The starting design is an 81-residue minibinder that lays two helices against a ProQ/FinO domain-containing protein from Enterobacterales.

Target sequence: MRPADAVQTLSTHWPGLYAGGQLRPLAIGVREQLFADAERRALPLSKKVIRRCLKTLTRTETYLSGLTAGVACYNADGSVESLIPPERERAATAKLARIQADKPKKQAAKAPATDEKKEH

Starting binder: SIEDILNIIRRILDILIDIVDRMLDQLYDEEERGGGDSGEKKRRRARMIAILNFILRHLKQLDYQVEIAIYEVEQERRRRQ

Predicted complex (target, then binder):
Amino acid sequence: MRPADAVQTLSTHWPGLYAGGQLRPLAIGVREQLFADAERRALPLSKKVIRRCLKTLTRTETYLSGLTAGVACYNADGSVESLIPPERERAATAKLARIQADKPKKQAAKAPATDEKKEH
Amino acid sequence: SIEDILNIIRRILDILIDIVDRMLDQLYDEEERGGGDSGEKKRRRARMIAILNFILRHLKQLDYQVEIAIYEVEQERRRRQ
Repeated sequence: MRPADAVQTLSTHWPGLYAGGQLRPLAIGVREQLFADAERRALPLSKKVIRRCLKTLTRTETYLSGLTAGVACYNADGSVESLIPPERERAATAKLARIQADKPKKQAAKAPATDEKKEH
Repeated sequence: SIEDILNIIRRILDILIDIVDRMLDQLYDEEERGGGDSGEKKRRRARMIAILNFILRHLKQLDYQVEIAIYEVEQERRRRQ
């Protein structure tokens, strides 16, 4: 799934997740909130599409770089769920370091064509 | 080495997460298309989805801890050089 399509989908239906065109740090349970809200509102979105959108956007360097201890993370409705704990920042820092170290290898290796999901 | 072992575990976790993600994709596709399914089949599918989501959540948590461990081992190695 292209990042632009994922941004279009999430920003259209859940604008509270965006501030200034950037995806806000997401509550850990946001996936289930999106599932429930899409069903309640009868949105033309499958759970598979929602999972793909979240996977595409939360794996980006831009998103991971925003996961700083003390920054708010958000529910699907745009309300604050909690502040990011230091453990979550440490995990994001480790992930960023690995992504940056792998950039030449990533360019040399073809990306998998499979549809994958990873929440956060 | 410990770093090598941790990287093997990380790769195994990536594979397991991918497998569970694909199983969930198939079950959600069936749910979307399965309007004619019996009530028993629907309940069985819902139970399997719940189990796989539980497993996925725990695999992702383990993946995060392994990533942190690899990063910290690499930082300790650099300090000793």

Helix 1 of the binder brings D25, Y28, D29 and E31 to a basic patch formed by the target's K47, K48 and R51. Helix 2 sets Y64, E67, I68 and Y71 along a target helix bearing A91, A94 and R98. All structures and outcomes here come from computation, not from experiment. Each round makes swaps in the binder and is compared with the reference, the best design so far.

What happens with D21→E/E67→Q? Binder D21 only grazes target R51, E116 and K118, while E67 lies against target R98 in a salt bridge. The pair scores below the starting design. The model cannot place this variant reliably, so there are no new contacts to read. Removing the charge opposite R98 is a plausible cost, though the longer acid at 21 may share the blame.

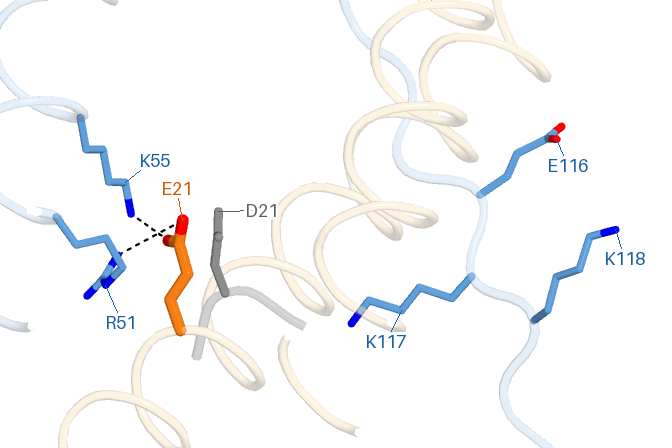
D21→E beside target R51, K55, E116, K117 and K118, with the old side chain gray, the new one orange and the target's residues blue. Throughout, dashed lines are the polar contacts of just the one model drawn; the discussion ignores those that don't recur across predictions.

How about R22→M/K60→E, where R22 hydrogen-bonds to target T114, and K60 rests on target K118 near the like-charged R31? The change is predicted to be neutral and is not kept. Neither new residue holds a steady contact. The binder shifts, its D18 pairing with target K55 while its N53 loses a hydrogen bond to target R31, so gains and losses may cancel.

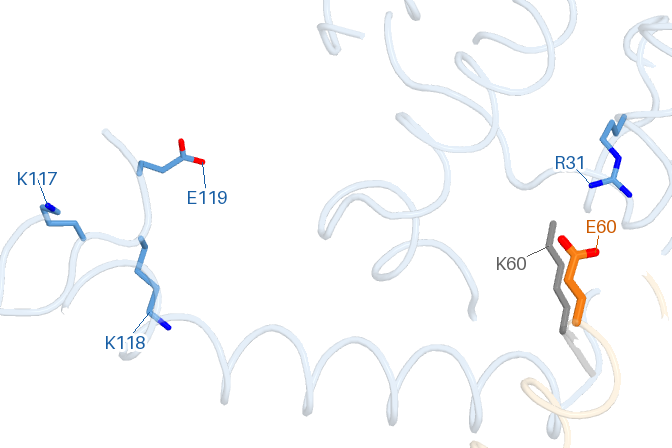
K60→E with target R31, K117, K118 and E119.

Binder Y28 lies against target K47 and R51, so what does Y28→Q do? It is predicted to be deleterious, and no dependable binding arrangement emerges. Lysine and arginine have long stems and charged tips that can both associate with an aromatic face, which glutamine probably cannot replace.

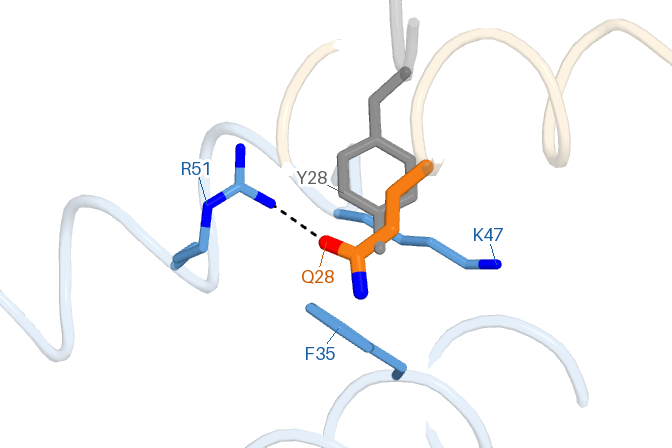
Y28→Q with target F35, K47 and R51.

Where does L24→Q/E67→D land, given that L24 just brushes target R51 and E67 pairs with target R98? It scores below the reference, with its placement uncertain. Aspartate keeps the charge but shortens the reach, and glutamine makes a hydrophobic position polar. This round cannot tell those effects apart.

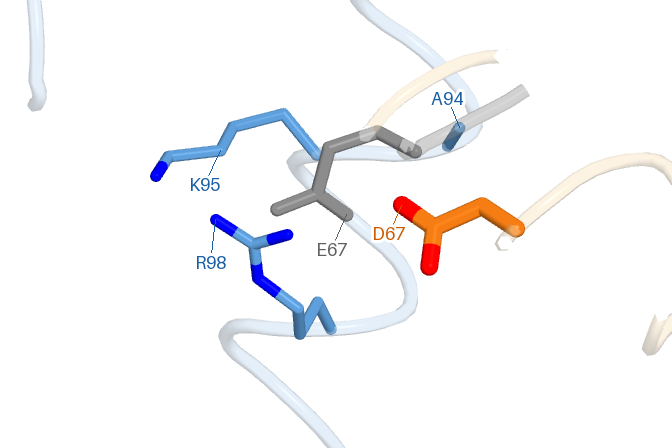
E67→D with target A94, K95 and R98.

What if Y28→H offers a different ring where tyrosine meets target K47 and R51? This swap is predicted to be deleterious, and again the model settles on no clear placement. Taken with the glutamine result, it suggests that the site prefers a larger, less polar ring than histidine's.

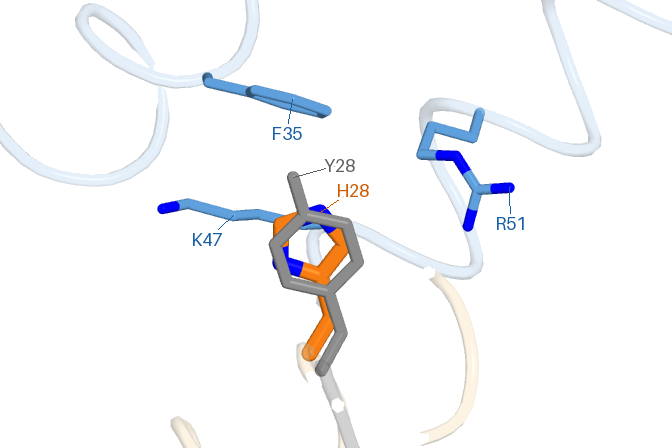
Y28→H with target F35, K47 and R51.

What should we expect of R10→V/E67→D? Both old residues touch target R98, R10 with the same charge and E67 with the opposite one. The variant scores far above the starting design and becomes the reference.

V10 now rests on R98, while D67 keeps the salt bridge and fits against target A91 and A94. As the binder shifts, its R11 reaches target R98 and D102, its D18 pairs with target K55, and its Y71 leaves target A97. Relief of repulsion at R98 is a likely contributor, but neither swap is tested alone. Notice how differently E67→D fares with a different companion.

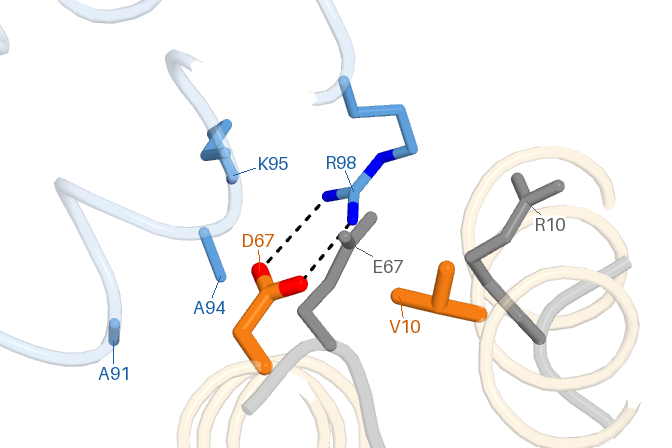
R10→V and E67→D with target A91, A94, K95 and R98.

How does D25→E/L56→I/E72→M compare with this new reference? Binder D25 touches target K48 and pairs with R51 and R52, L56 skims target R31, and E72 pairs with target R90. The trio scores below it. E25 retains only the R52 bridge, and I56 and M72 make no lasting contact. Lost charge pairing, on either helix, is the likely cost.

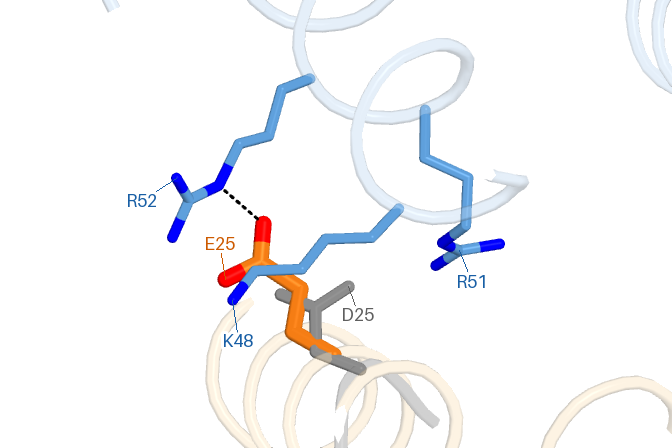
D25→E with target K48, R51 and R52.

What comes of replacing three acids with D18→P/D29→Y/D67→Y? D18 pairs with target K55 and R59, D29 with target K48, and D67 with target R98. The result is predicted to be neutral, and the reference stands. P18 loses contact and Y29 scarcely reaches K48, but Y67 spreads over target A91, A94, K95 and R98, hydrogen-bonding to the last. That broader packing, with a new bridge from binder D14 to R98, may offset the losses.

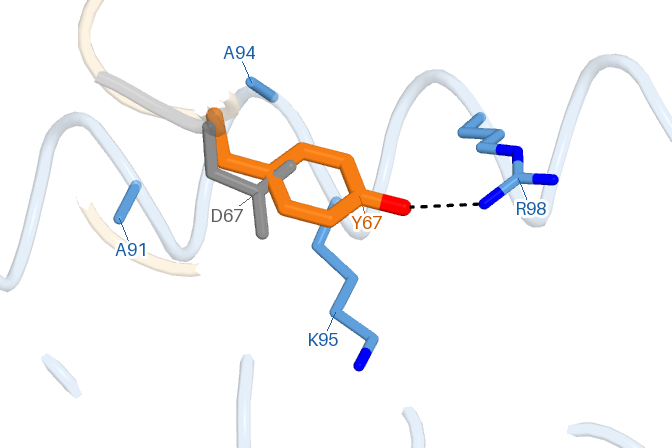
D67→Y with target A91, A94, K95 and R98.

And D67→T alone, where aspartate touches target A91 and A94 and pairs with R98? It scores below the reference. T67 meets A94 and hydrogen-bonds to R98, but leaves A91. The binder moves, its D14 and D63 pairing with R98 while its R11 loses target R98 and D102. Threonine may fall short because it has neither aspartate's charge nor tyrosine's breadth.

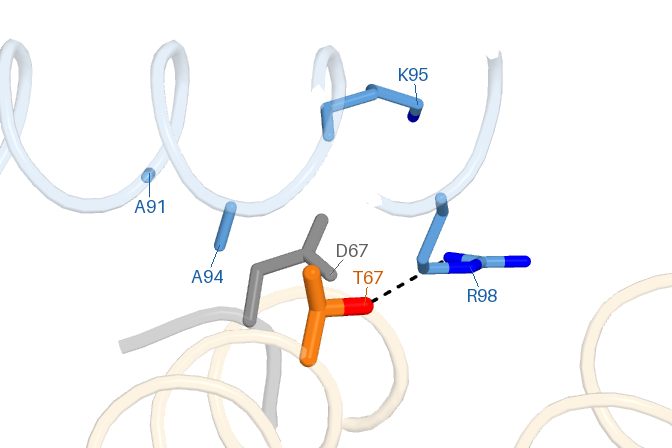
D67→T with target A91, A94, K95 and R98.

Binder R11 lies along target R98 and pairs with D102, while L24 grazes target R51, so what follows from R11→I/L24→I? The prediction is strongly deleterious. I24 does settle against R51, but I11 holds no contact, and in the shifted complex binder Y64 loses target R88. Suspicion falls on the missing arginine, although two things have changed.

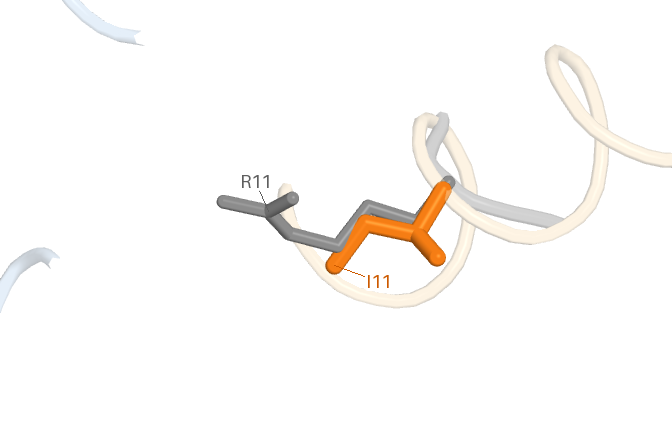
R11→I, with the old binder laid onto the new pose and no target residue near enough to draw.

What does V10→E do, putting an acid where valine leans on target R98? It scores level with the reference, so valine stays. E10 keeps the packing and adds a salt bridge as the binder shifts. An exposed charge pair may simply repay the cost of shedding water, with little left over.

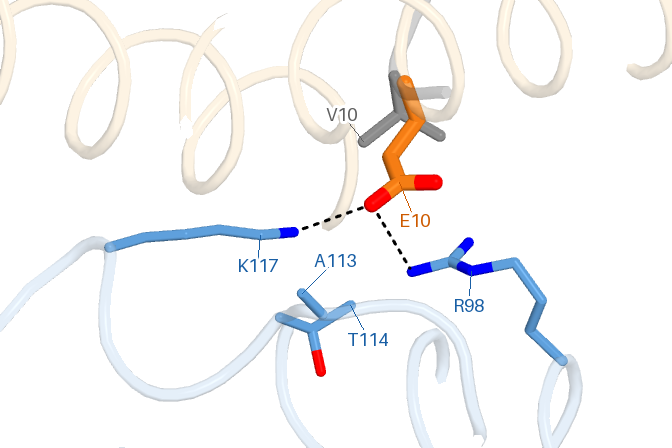
V10→E with target R98, A113, T114 and K117.

How would you call R11→A/Y71→F, with R11 engaging target R98 and D102, and Y71 covering target R90 and T93? This pair scores far below the reference. F71 preserves the ring's contacts, whereas A11 has no steady partner. That points again toward position 11, without ruling out a role for the tyrosine hydroxyl.

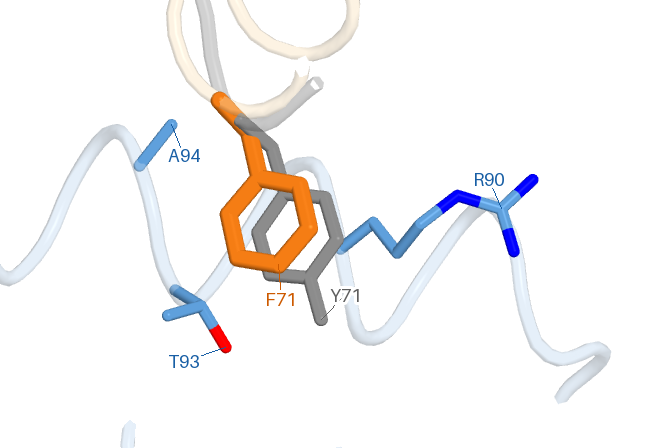
Y71→F with target R90, T93 and A94.

What about V10→G/Q26→E/Y64→I? V10 touches target R98, Q26 has no regular partner, and Y64 spans target E87, R88 and A91, hydrogen-bonding to the R88 backbone. The combination is predicted to be strongly deleterious. G10 hardly reaches R98, E26 stays unengaged, and I64 keeps only A91, while the binder shifts and its R11 loses its partners. Reduced packing at 64 and a helix loosened by glycine could both contribute.

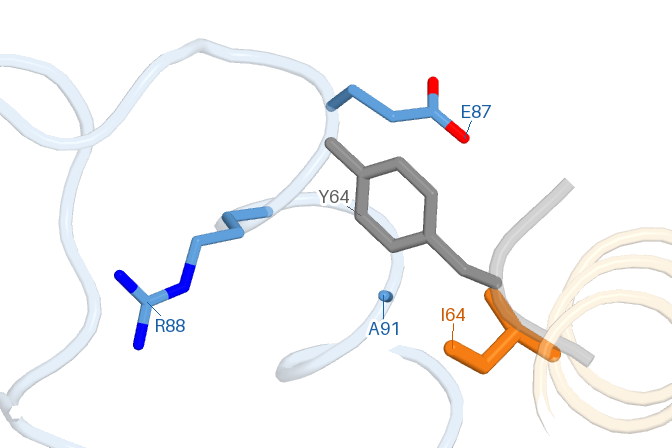
Y64→I with target E87, R88 and A91.

What happens when Y64→F removes just the hydroxyl from the residue that covers target E87, R88 and A91 and bonds to the R88 backbone? The swap is predicted to be beneficial and is carried forward. F64 keeps the same packing without the hydrogen bond. The ring seems to be what counts, and the hydroxyl may cost more to take out of water than its bond returns.

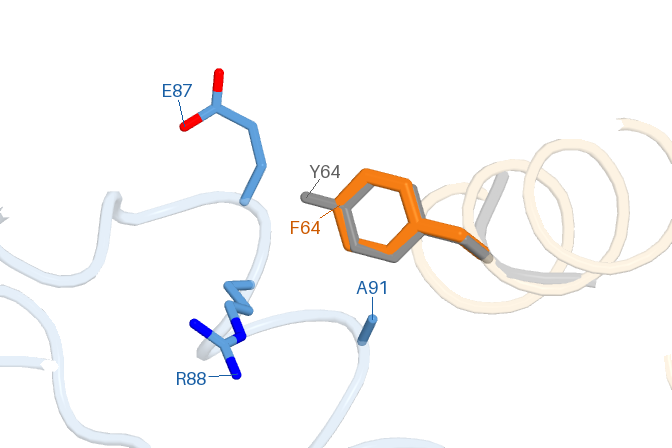
Y64→F with target E87, R88 and A91.

In this reference, binder E72 makes only glancing contact with target R90, so how does E72→D fare? It scores about the same and is not adopted. D72 forms a salt bridge with R90, but a bridge at the edge of the interface, probably open to water, may be worth little.

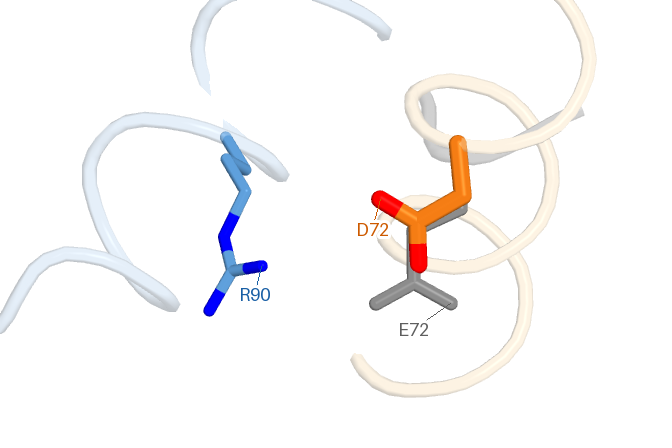
E72→D with target R90.

What is your guess for R11→K/E32→Q, where R11 meets target R98 and D102, and E32 rests on target S46? The pair is predicted to be neutral, leaving the reference in place. K11 has no persistent contact, and Q32 only brushes S46. So the lost D102 bridge cannot by itself explain the isoleucine and alanine rounds. A long, positive side chain at 11 may matter in a way the contacts do not show.

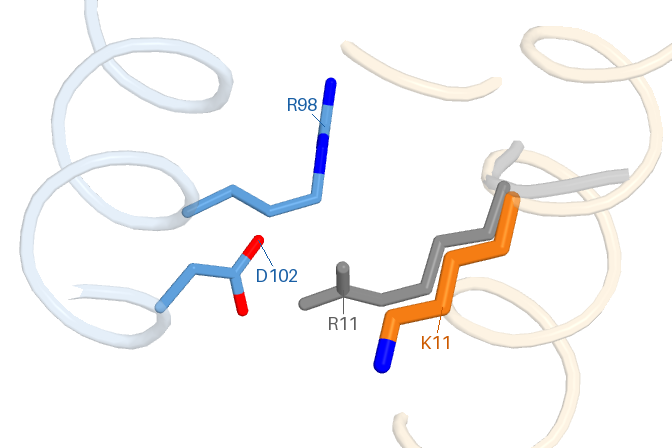
R11→K with target R98 and D102.

Where does D21→K/Y28→A fall? Binder D21 now pairs with target R51 and K55 and has a backbone hydrogen bond with R51, while Y28 still lies on target K47 and R51. The variant scores far below the reference and cannot be placed with confidence. Lysine presumably brings repulsion to the basic patch, and alanine removes a ring that neither glutamine nor histidine could replace.

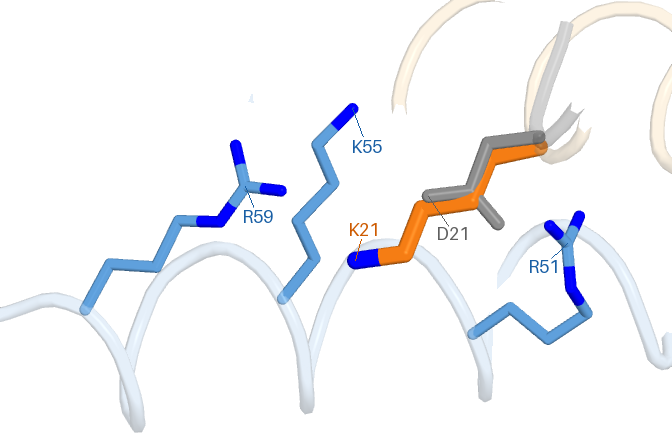
D21→K with target R51, K55 and R59, the variant laid onto the earlier design's pose.

What do you make of R22→P/L24→I/D63→E? Here R22 has no steady partner, L24 lightly touches target R51, and D63 pairs with target K95. The set scores above the reference and replaces it. I24 packs against R51, E63 keeps the K95 bridge, and P22 stays out of contact. Elsewhere, binder D18, N53 and D67 lose links to target K55, R31 and K95, respectively. Closer packing at 24 or longer reach at 63 may help, but no swap is isolated, and proline ordinarily strains a helix.

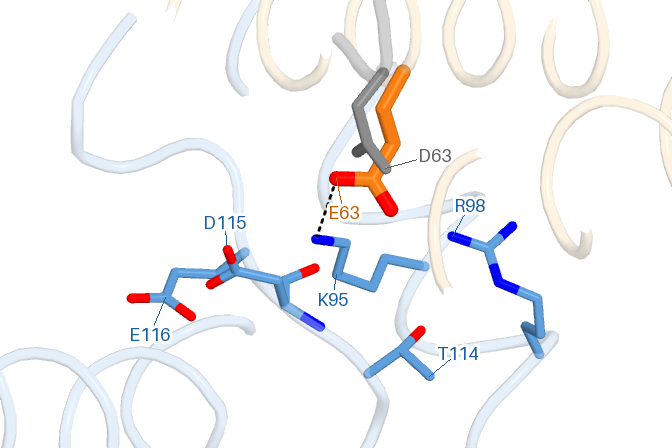
D63→E with target K95, R98, T114, D115 and E116.

That design is the best overall, carrying R10→V/R22→P/L24→I/D63→E/Y64→F/E67→D. It scores far above the start, and its interface is predicted with confidence.

Final binder: SIEDILNIIVRILDILIDIVDPMIDQLYDEEERGGGDSGEKKRRRARMIAILNFILRHLKQLEFQVDIAIYEVEQERRRRQ

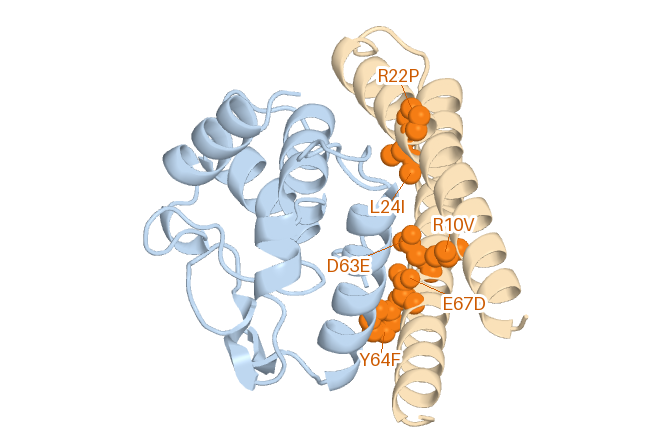
The whole final complex, with the target pale blue, the binder pale orange and the side chains that differ from the start as orange spheres.

What, then, does this target want? The predictions favor an acidic binding face with well-placed aromatic rings. On binder helix 1, D18, D21, D25, D29 and E31 meet the target's K47, K48, R51, R52, K55 and R59. Among these acids, tyrosine at 28 covers target K47 and R51, with a hydrophobic residue at 24 alongside. On helix 2, phenylalanine at 64, isoleucines at 68 and 70 and a ring at 71 cover the target helix from E87 to A94, flanked by acids at 63 and 72. Around target R98, the favored arrangement has aspartates at binder positions 14 and 67, valine or glutamate at 10, and arginine or perhaps lysine at 11.

The predictions argue most directly against a smaller or more polar residue at 28 and against threonine at 67. Rounds with several swaps also caution against positive charge at 10 or 21, isoleucine or alanine at 11, and losing the ring at 64. They show no reward for simply adding a salt bridge at 10 or 72, and at 64 they prefer the bare ring to one with an extra hydrogen bond.